Student: The target is a KaiC-like domain-containing protein from unclassified Candidatus Altiarchaeales. Its sequence, possibly a single domain, is: MNDKNFKINLCKDLGSLGDVFIVLLNANSKDYINSVLESLKFITDKGMGGVYLTSARPYGYMTKHFERYDIDTTNLFFIDTISCMAGKSPGEHGKCVFIENPSALEEVGMWVNSLMERIEMKNKILIIDSLSTMQIYNDIGTLTKFSQQLINRLRLRDESGIFTTIDTEIHEGLHNTLASLCDKTIKV

The starting design is a 68-residue minibinder: QSEDEQEFFKELVELLRKYRKSGDKKEFFEALEELVERFKRRHHHHHGSSSFEEIMEELKEFLKDFIQ

This is the structural model for those sequences.
């Protein structure tokens, strides 16, 4: 799939969703980072706020791409679960919360809940980037339960979600369970 | 006020770290209750109910469901 058709197809799939949606974004490893960035661009262009959790790439790396993609981060908060493993001090630093590692799921859940609450607008979204990288640090049963708890919370609060998975790297059972819980699976 | 919120979250994170290591739900929730009550007393004196007090109560209820 070339880059132009990829962007058009992803935006069409996202644009076909209602105001509140929970989707599983399954990408091959080649298109993965671009699918995350295009999804963020679509969301912010739509005027949504949100919480973006990264377990794939450091927040500092992603911010350079946000600027290049003209992504407006004004209504975004961030959770970084990997920079502390490289020496970053944990805690709140500006709009990003740094968590010691991706296995601290209780802390992740607490911060997701708290940061979503800080967003005063009603149209808001949780973005998990990615379940495939989180599964490296968590047993599958625990990560599946965690993901289900997040989705249940989003449903209760009428909030949106994008849960990303990397094709061929994601555990089949985890993927299938999330696909059954989400409104739609978008394959890119 | 934002200093109290930052301090509350810092202490809550320490409780969550202890729980992750121990697995002791009873100890965690007893400590969580004490933490919330302590910060409610610090803030209640300014105004009866506040948004910070509501945030702490909502978070307590969230964690009860999340850590089952």
């Amino acid at each position: 799939m070339n880059d132009k058709n990829f962007k058009i197809n992803l935006c069409k799939d996202l644009g076909s969703l209602g105001d509140v949606f929970i989707v599983l974004l399954n990408a091959n490893s080649k298109d993965y980072i671009n699918s995350v960035l295009e999804s963020l661009k679509f969301i912010t262009d739509k005027g949504m706020g949100g919480v973006y959790l990264t377990s794939a790439r450091p927040y500092g790396y992603m911010t350079k791409h946000f600027e290049r993609y003209d992504i407006d981060t004004t209504n975004l908060f961030f959770i970084d679960t990997i920079s502390c493993m490289a020496g970053k001090s944990p805690g709140e630093h500006g709009k990003c919360v740094f968590i010691e590692n991706p296995s601290a799921l209780e802390e992740v859940g607490m911060w997701v809940n708290s940061l979503m609450e800080r967003i005063e607008m009603k149209n808001k979204i949780l973005i998990i980037d990615s379940l495939s990288t989180m599964q490296i640090y968590n047993d599958i049963g625990t990560l599946t339960k965690f993901s289900q708890q997040l989705i249940n919370r989003l449903r209760l609060r009428d909030e949106s979600g994008i849960f990303t998975t990397i094709d061929t790297e994601i555990h089949e059972g985890l993927h299938n369970t999330l696909a059954s819980l989400c409104d739609k699976t978008i394959k890119v | 006020q934002s200093e109290d919120e930052q301090e509350f979250f810092k202490e809550l994170v320490e409780l969550l770290r202890k729980y992750r290591k121990s697995g002791d739900k009873k100890e965690f929730f007893e400590a969580l209750e004490e933490l919330v009550e302590r910060f409610k007393r610090r803030h209640h004196h300014h105004h009866g109910s506040s948004s910070f007090e509501e945030i702490m109560e909502e978070l307590k209820e969230f964690l009860k469901d999340f850590i089952q």

Where does it sit?

Tutor: Binder helices 1 and 3 meet a mostly helical site, where the target's nonpolar M110, W111 and F146 lie among charged residues such as E100, E106 and R153. All structures and outcomes here are computed predictions, not measurements. Each step edits the parent sequence, the best design so far.

Student: The first step is L12M in helix 1, where leucine touches target M110. How should it rank against the parent sequence?

Tutor: Below it in predicted binding. Methionine still meets M110, but helix 3 contacts rearrange, and binder F66 loses its backbone hydrogen bond to target Q149. The cause is unclear.

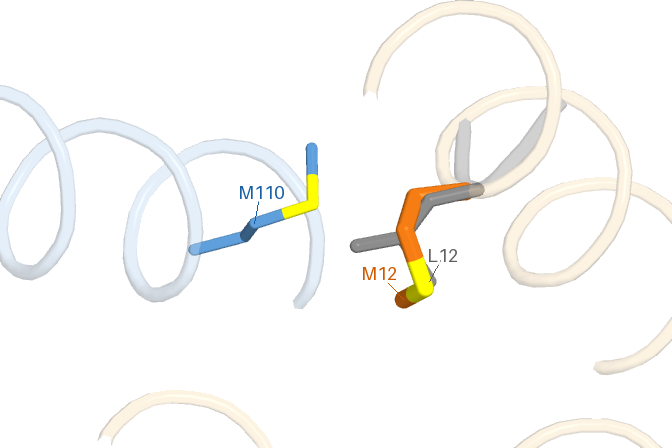
L12M beside target M110, with the old side chain gray, the new one orange and target residues blue. Throughout, dashed lines are the polar contacts of just the one model drawn; some don't hold up in repeat predictions, and the text doesn't count them.

Student: Binder R20 forms a salt bridge with target E100. In helix 3, E58 bonds to target N113 and R153, while F62 touches both and G109. Do R20H, E58L and F62K together weaken binding?

Tutor: Yes, greatly, the predictions say. No reliable pose emerges. Lost salt bridges and lost aromatic packing could both contribute.

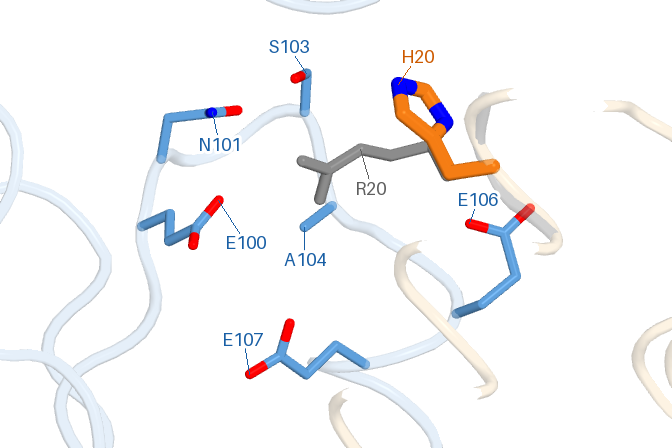
R20H overlaid on the parent's pose, near target E100, A104 and E106.

Student: Binder F66 rests against target E106, G109, F146 and Q149. Would F66A, with R20A and F62L at the positions just discussed, hurt the binder's grip?

Tutor: Yes, predicted binding falls sharply, and placement becomes uncertain. Shrinking these side chains probably leaves too little contact, though no single edit can be blamed.

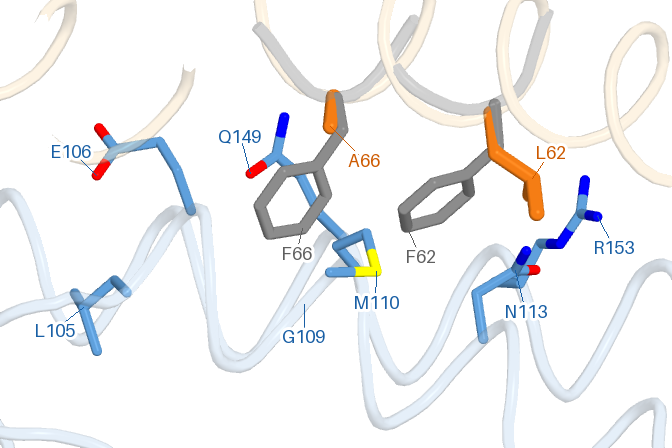
F66A and F62L overlaid on the parent's pose, near target E106, G109 and Q149.

Student: Binder V13, in helix 1, touches target E107 and W111. True or false: V13F would boost affinity.

Tutor: False; predicted affinity drops steeply, with no dependable pose. The ring is probably too bulky for that space.

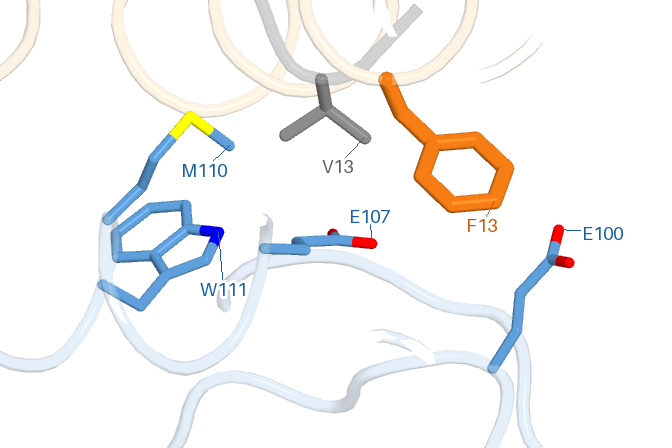
V13F beside target E107, M110 and W111.

Student: Next is R20H alone, replacing the arginine that pairs with target E100 and lies against A104. Should it bind worse than the parent sequence?

Tutor: Yes, far worse in the predictions. Histidine hydrogen-bonds to target E106, but the E100 bridge disappears and the binder shifts. Histidine is shorter and mostly neutral, so arginine's reach and charge likely matter by this acidic patch.

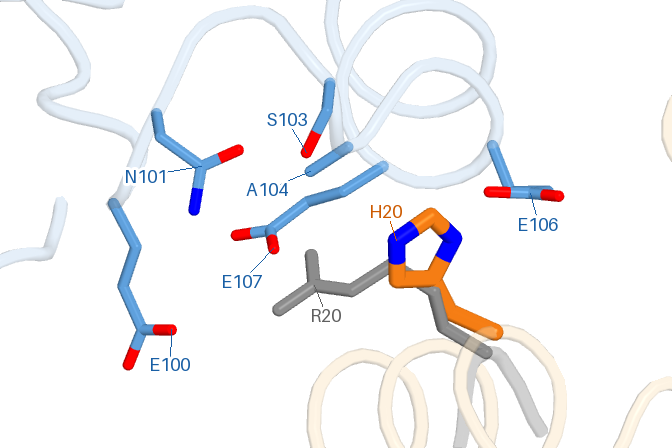
R20H beside target E100, A104 and E106.

Student: Does F66R, replacing the ring against target F146 and Q149, compromise recognition?

Tutor: Yes, predicted recognition suffers badly, and no pose is trustworthy. Despite nearby target E106, this spot seems to favor a nonpolar ring over a charge.

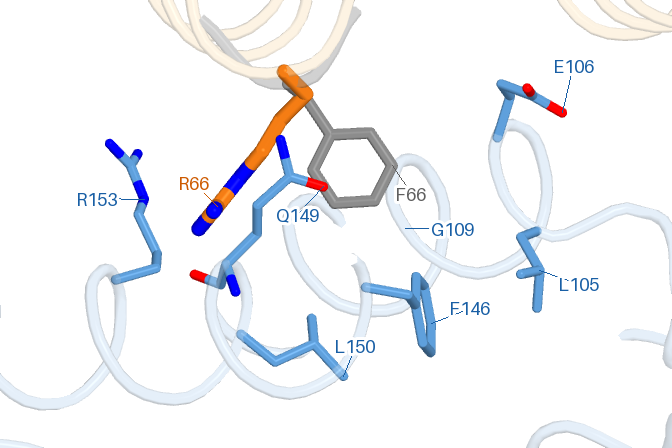
F66R overlaid on the parent's pose, near target E106, F146 and Q149.

Student: Now come F9L, L16I and E58M. Binder F9 touches target M110, W111 and S114, and L16 touches target E107 and M110. Binder E58 pairs with target R153 but sits near the like-charged E117. Where should this variant rank?

Tutor: Above the parent sequence in predicted binding, so all three edits carry forward. L9 keeps the same partners, I16 adds target E106, and M58 lies against target N113 and E117. Binder F62 also gains target F146. Better packing or less repulsion might help, but this step cannot separate them.

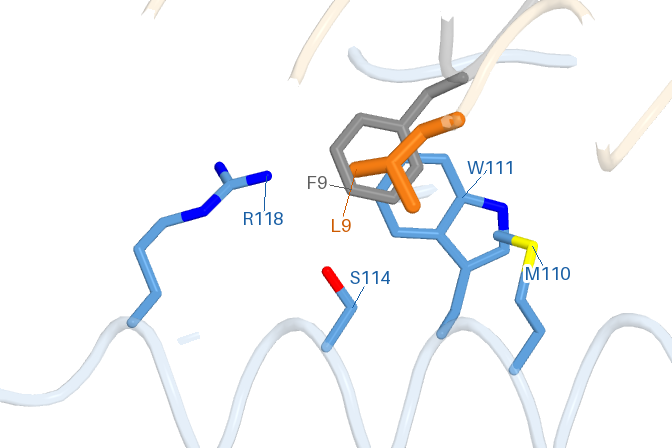
F9L beside target M110, W111 and S114.

Student: M58E restores glutamate where methionine meets target N113 and E117. Does it weaken binding?

Tutor: No, predicted binding looks unaffected, and the parent sequence keeps M58. Glutamate only grazes target R153 and R157. This suggests that the previous gain owes more to F9L, L16I or both.

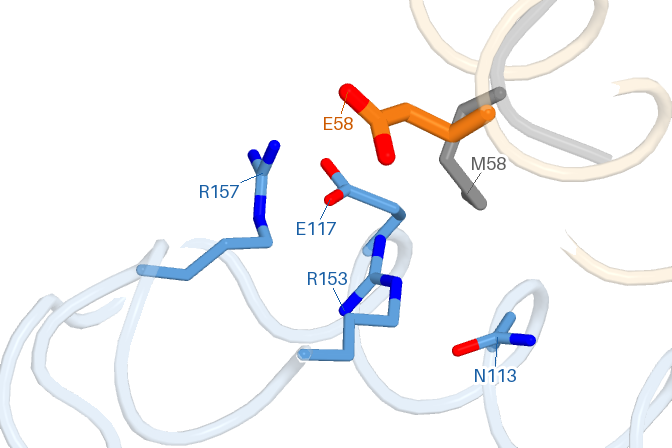
M58E beside target N113, E117, R153 and R157.

Student: Binder R20 now bridges target E100 and E106 and hydrogen-bonds to S103. Binder L59 touches target M110, and F62 meets target G109, F146, Q149 and L150. Would R20E, L59V and F62Y hurt the grip?

Tutor: Yes, modelled binding is far weaker, with no credible placement. Glutamate probably repels the acidic patch, although the shorter valine and tyrosine's added hydroxyl may also cost something.

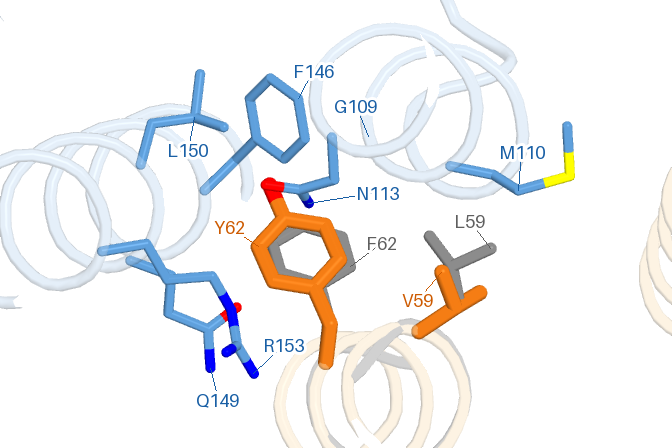
F62Y and L59V overlaid on the parent's pose, near target M110, F146 and L150.

Student: Binder F66 now contacts target L105, E106, T142, F146 and Q149, with a backbone hydrogen bond to K145. True or false: F66I would raise affinity.

Tutor: False; computed affinity goes far down. Of those partners, isoleucine keeps only F146 and Q149, and binder Y19 and L63 lose target E106. Being nonpolar seems insufficient here without the ring's breadth.

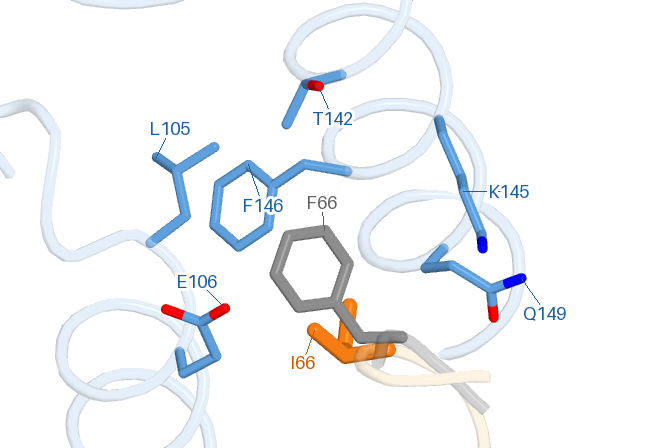
F66I beside target L105, T142, F146 and Q149.

Student: Binder I16 touches target E106, E107 and M110, Y19 touches target E106, and F62 sits against target G109 and F146. Should a variant with I16K, Y19E and F62Y bind worse?

Tutor: Yes, it is predicted to be far worse, and its pose is unresolved. Lysine beside M110 and glutamate beside E106 are plausible liabilities. F62Y again comes with other edits, so its own effect is unknown.

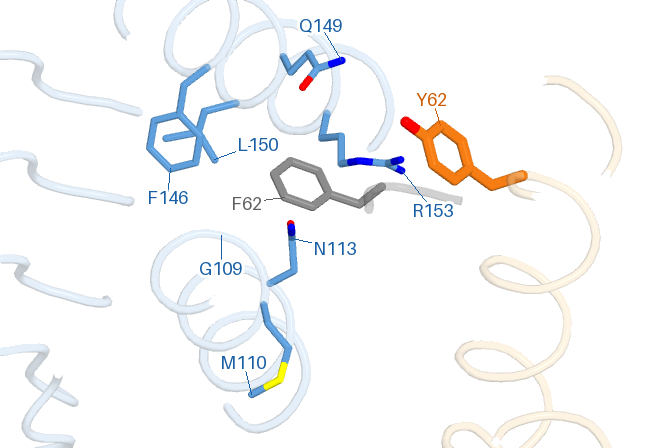
F62Y overlaid on the parent's pose, near target G109, F146 and L150.

Student: Binder F62 and F66 both touch target F146, and D65 makes a backbone hydrogen bond to target Q149. Do F62S, D65E and F66L compromise recognition?

Tutor: Yes, predicted recognition is poorer. S62 hydrogen-bonds to target N113, E65 keeps the backbone bond, and L66 retains target E106, F146 and Q149. The new polar contact probably cannot repay the lost aromatic packing.

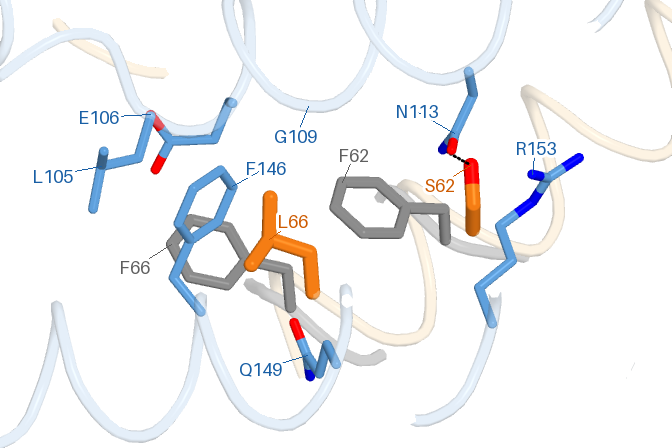
F66L and F62S beside target E106, N113, F146 and Q149.

Student: Binder V13 currently touches target M110 and W111. How should V13A rank against the parent sequence?

Tutor: Above it in predicted binding, so A13 carries forward. Alanine keeps only M110, and binder F62 loses target L150, so contacts alone do not explain the gain. A small residue may let helix 1 settle more comfortably, which also fits the V13F result.

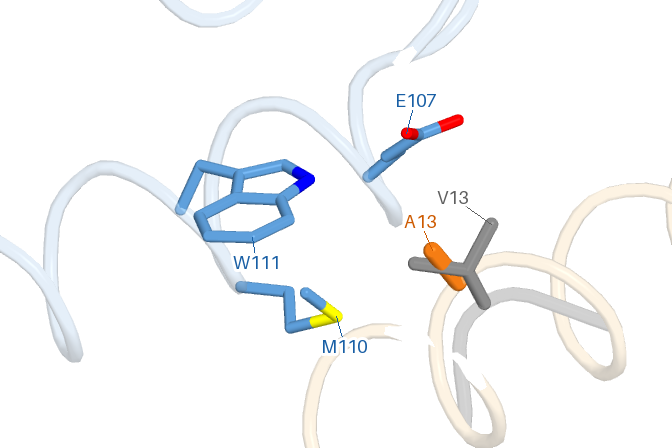
V13A beside target E107, M110 and W111.

Student: Binder Q6, early in helix 1, has no lasting target contact. Does Q6A weaken binding?

Tutor: No, computed binding is about the same, and the edit is not kept. Alanine makes no stable contact either, so the position probably lies outside the interface.

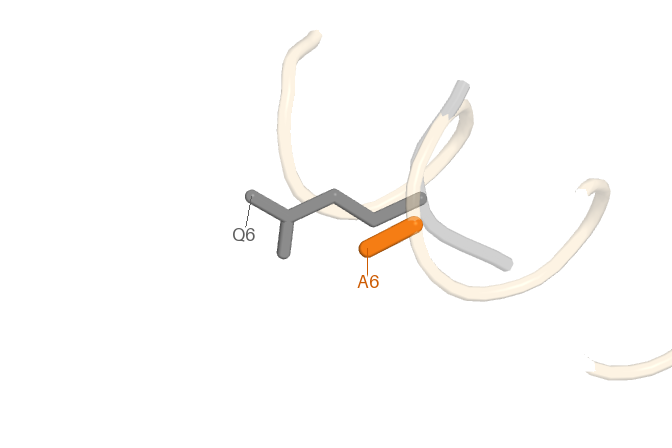
Q6A, with no target residue close enough to draw.

Student: Binder L59, in helix 3, leans on target M110. Would L59M hurt the grip?

Tutor: Yes, it is expected to weaken binding, even though methionine keeps M110 and adds target N113 and S114. As at binder position 12, branched leucine may fit better than a longer, more flexible chain.

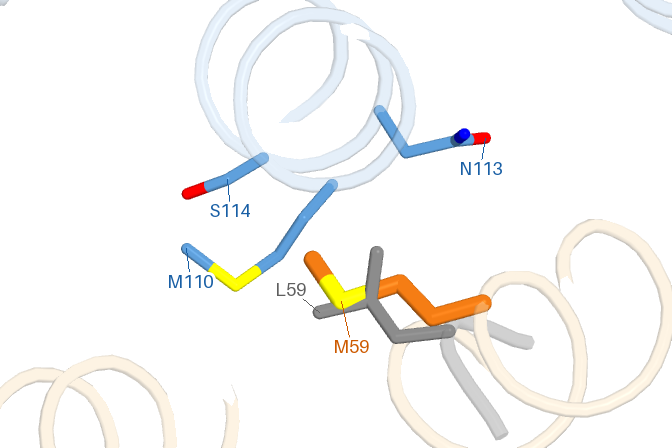
L59M beside target M110, N113 and S114.

Student: Binder E3, near the start of helix 1, has no consistent target partner. True or false: E3P would boost affinity.

Tutor: False; predicted affinity stays level, and the parent sequence stands. Proline finds no steady partner either. Binder Q1 gains a hydrogen bond and packing with target R118, apparently to little effect.

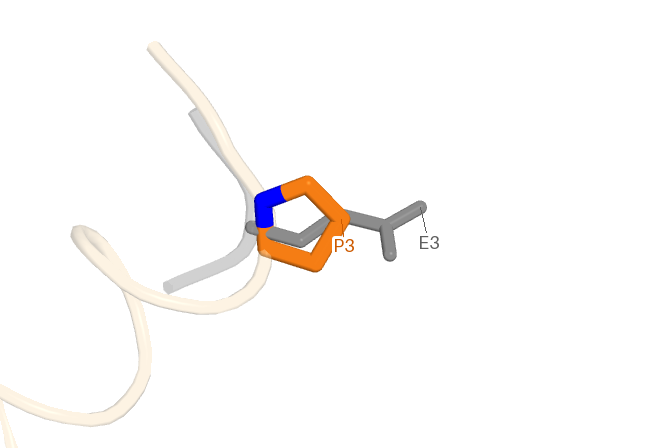
E3P, with no target residue near enough to show.

Student: Now E3P comes with H46T and I55L. Binder H46, in helix 2, lacks a steady target contact, like E3, while I55 in helix 3 touches target E117. Should this variant bind worse?

Tutor: No, about the same in the predictions, and none of these edits is kept. L55 still meets E117, while P3 and T46 remain unengaged, so the interface probably changes little.

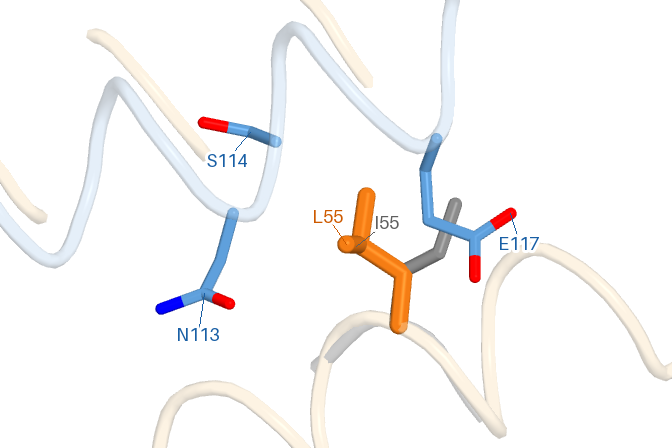
I55L beside target N113, S114 and E117.

Student: Which design is best overall?

Tutor: The one carrying F9L, V13A, L16I and E58M. It ranks far above the start in predicted binding, with a confidently modelled interface: QSEDEQEFLKELAELIRKYRKSGDKKEFFEALEELVERFKRRHHHHHGSSSFEEIMEMLKEFLKDFIQ

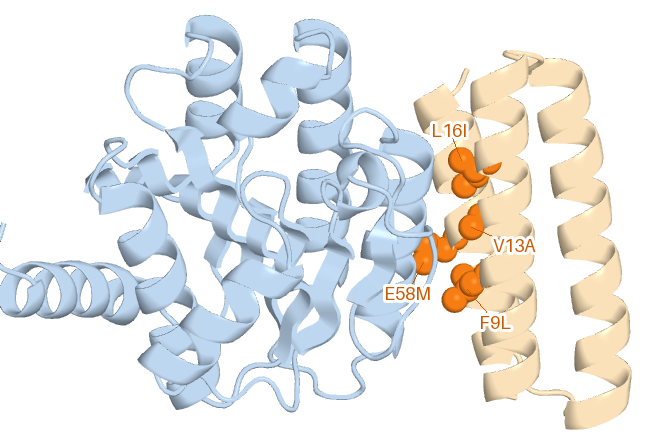
The final complex, with the target pale blue, the binder pale orange and side chains that differ from the start as orange spheres.

Student: What does this target want from a binder?

Tutor: The predictions favor nonpolar side chains around target M110, supplied by binder L9, L12, A13, I16 and L59. Position 13 does best small, and leucine beats methionine at 12 and 59. They also favor arginine at binder 20, reaching target E100 and E106, and phenylalanine at 66, spanning target L105, T142 and F146. Binder F62 looks worth keeping against target G109 and F146, though no step changes it alone.

Binder positions 3, 6, 46, 55 and 58 tolerate the edits tried. The predictions argue against bulk at 13, histidine at 20, and arginine or isoleucine at 66. Less directly, the combined edits caution against putting acids opposite the acidic patch or charges into the nonpolar contacts.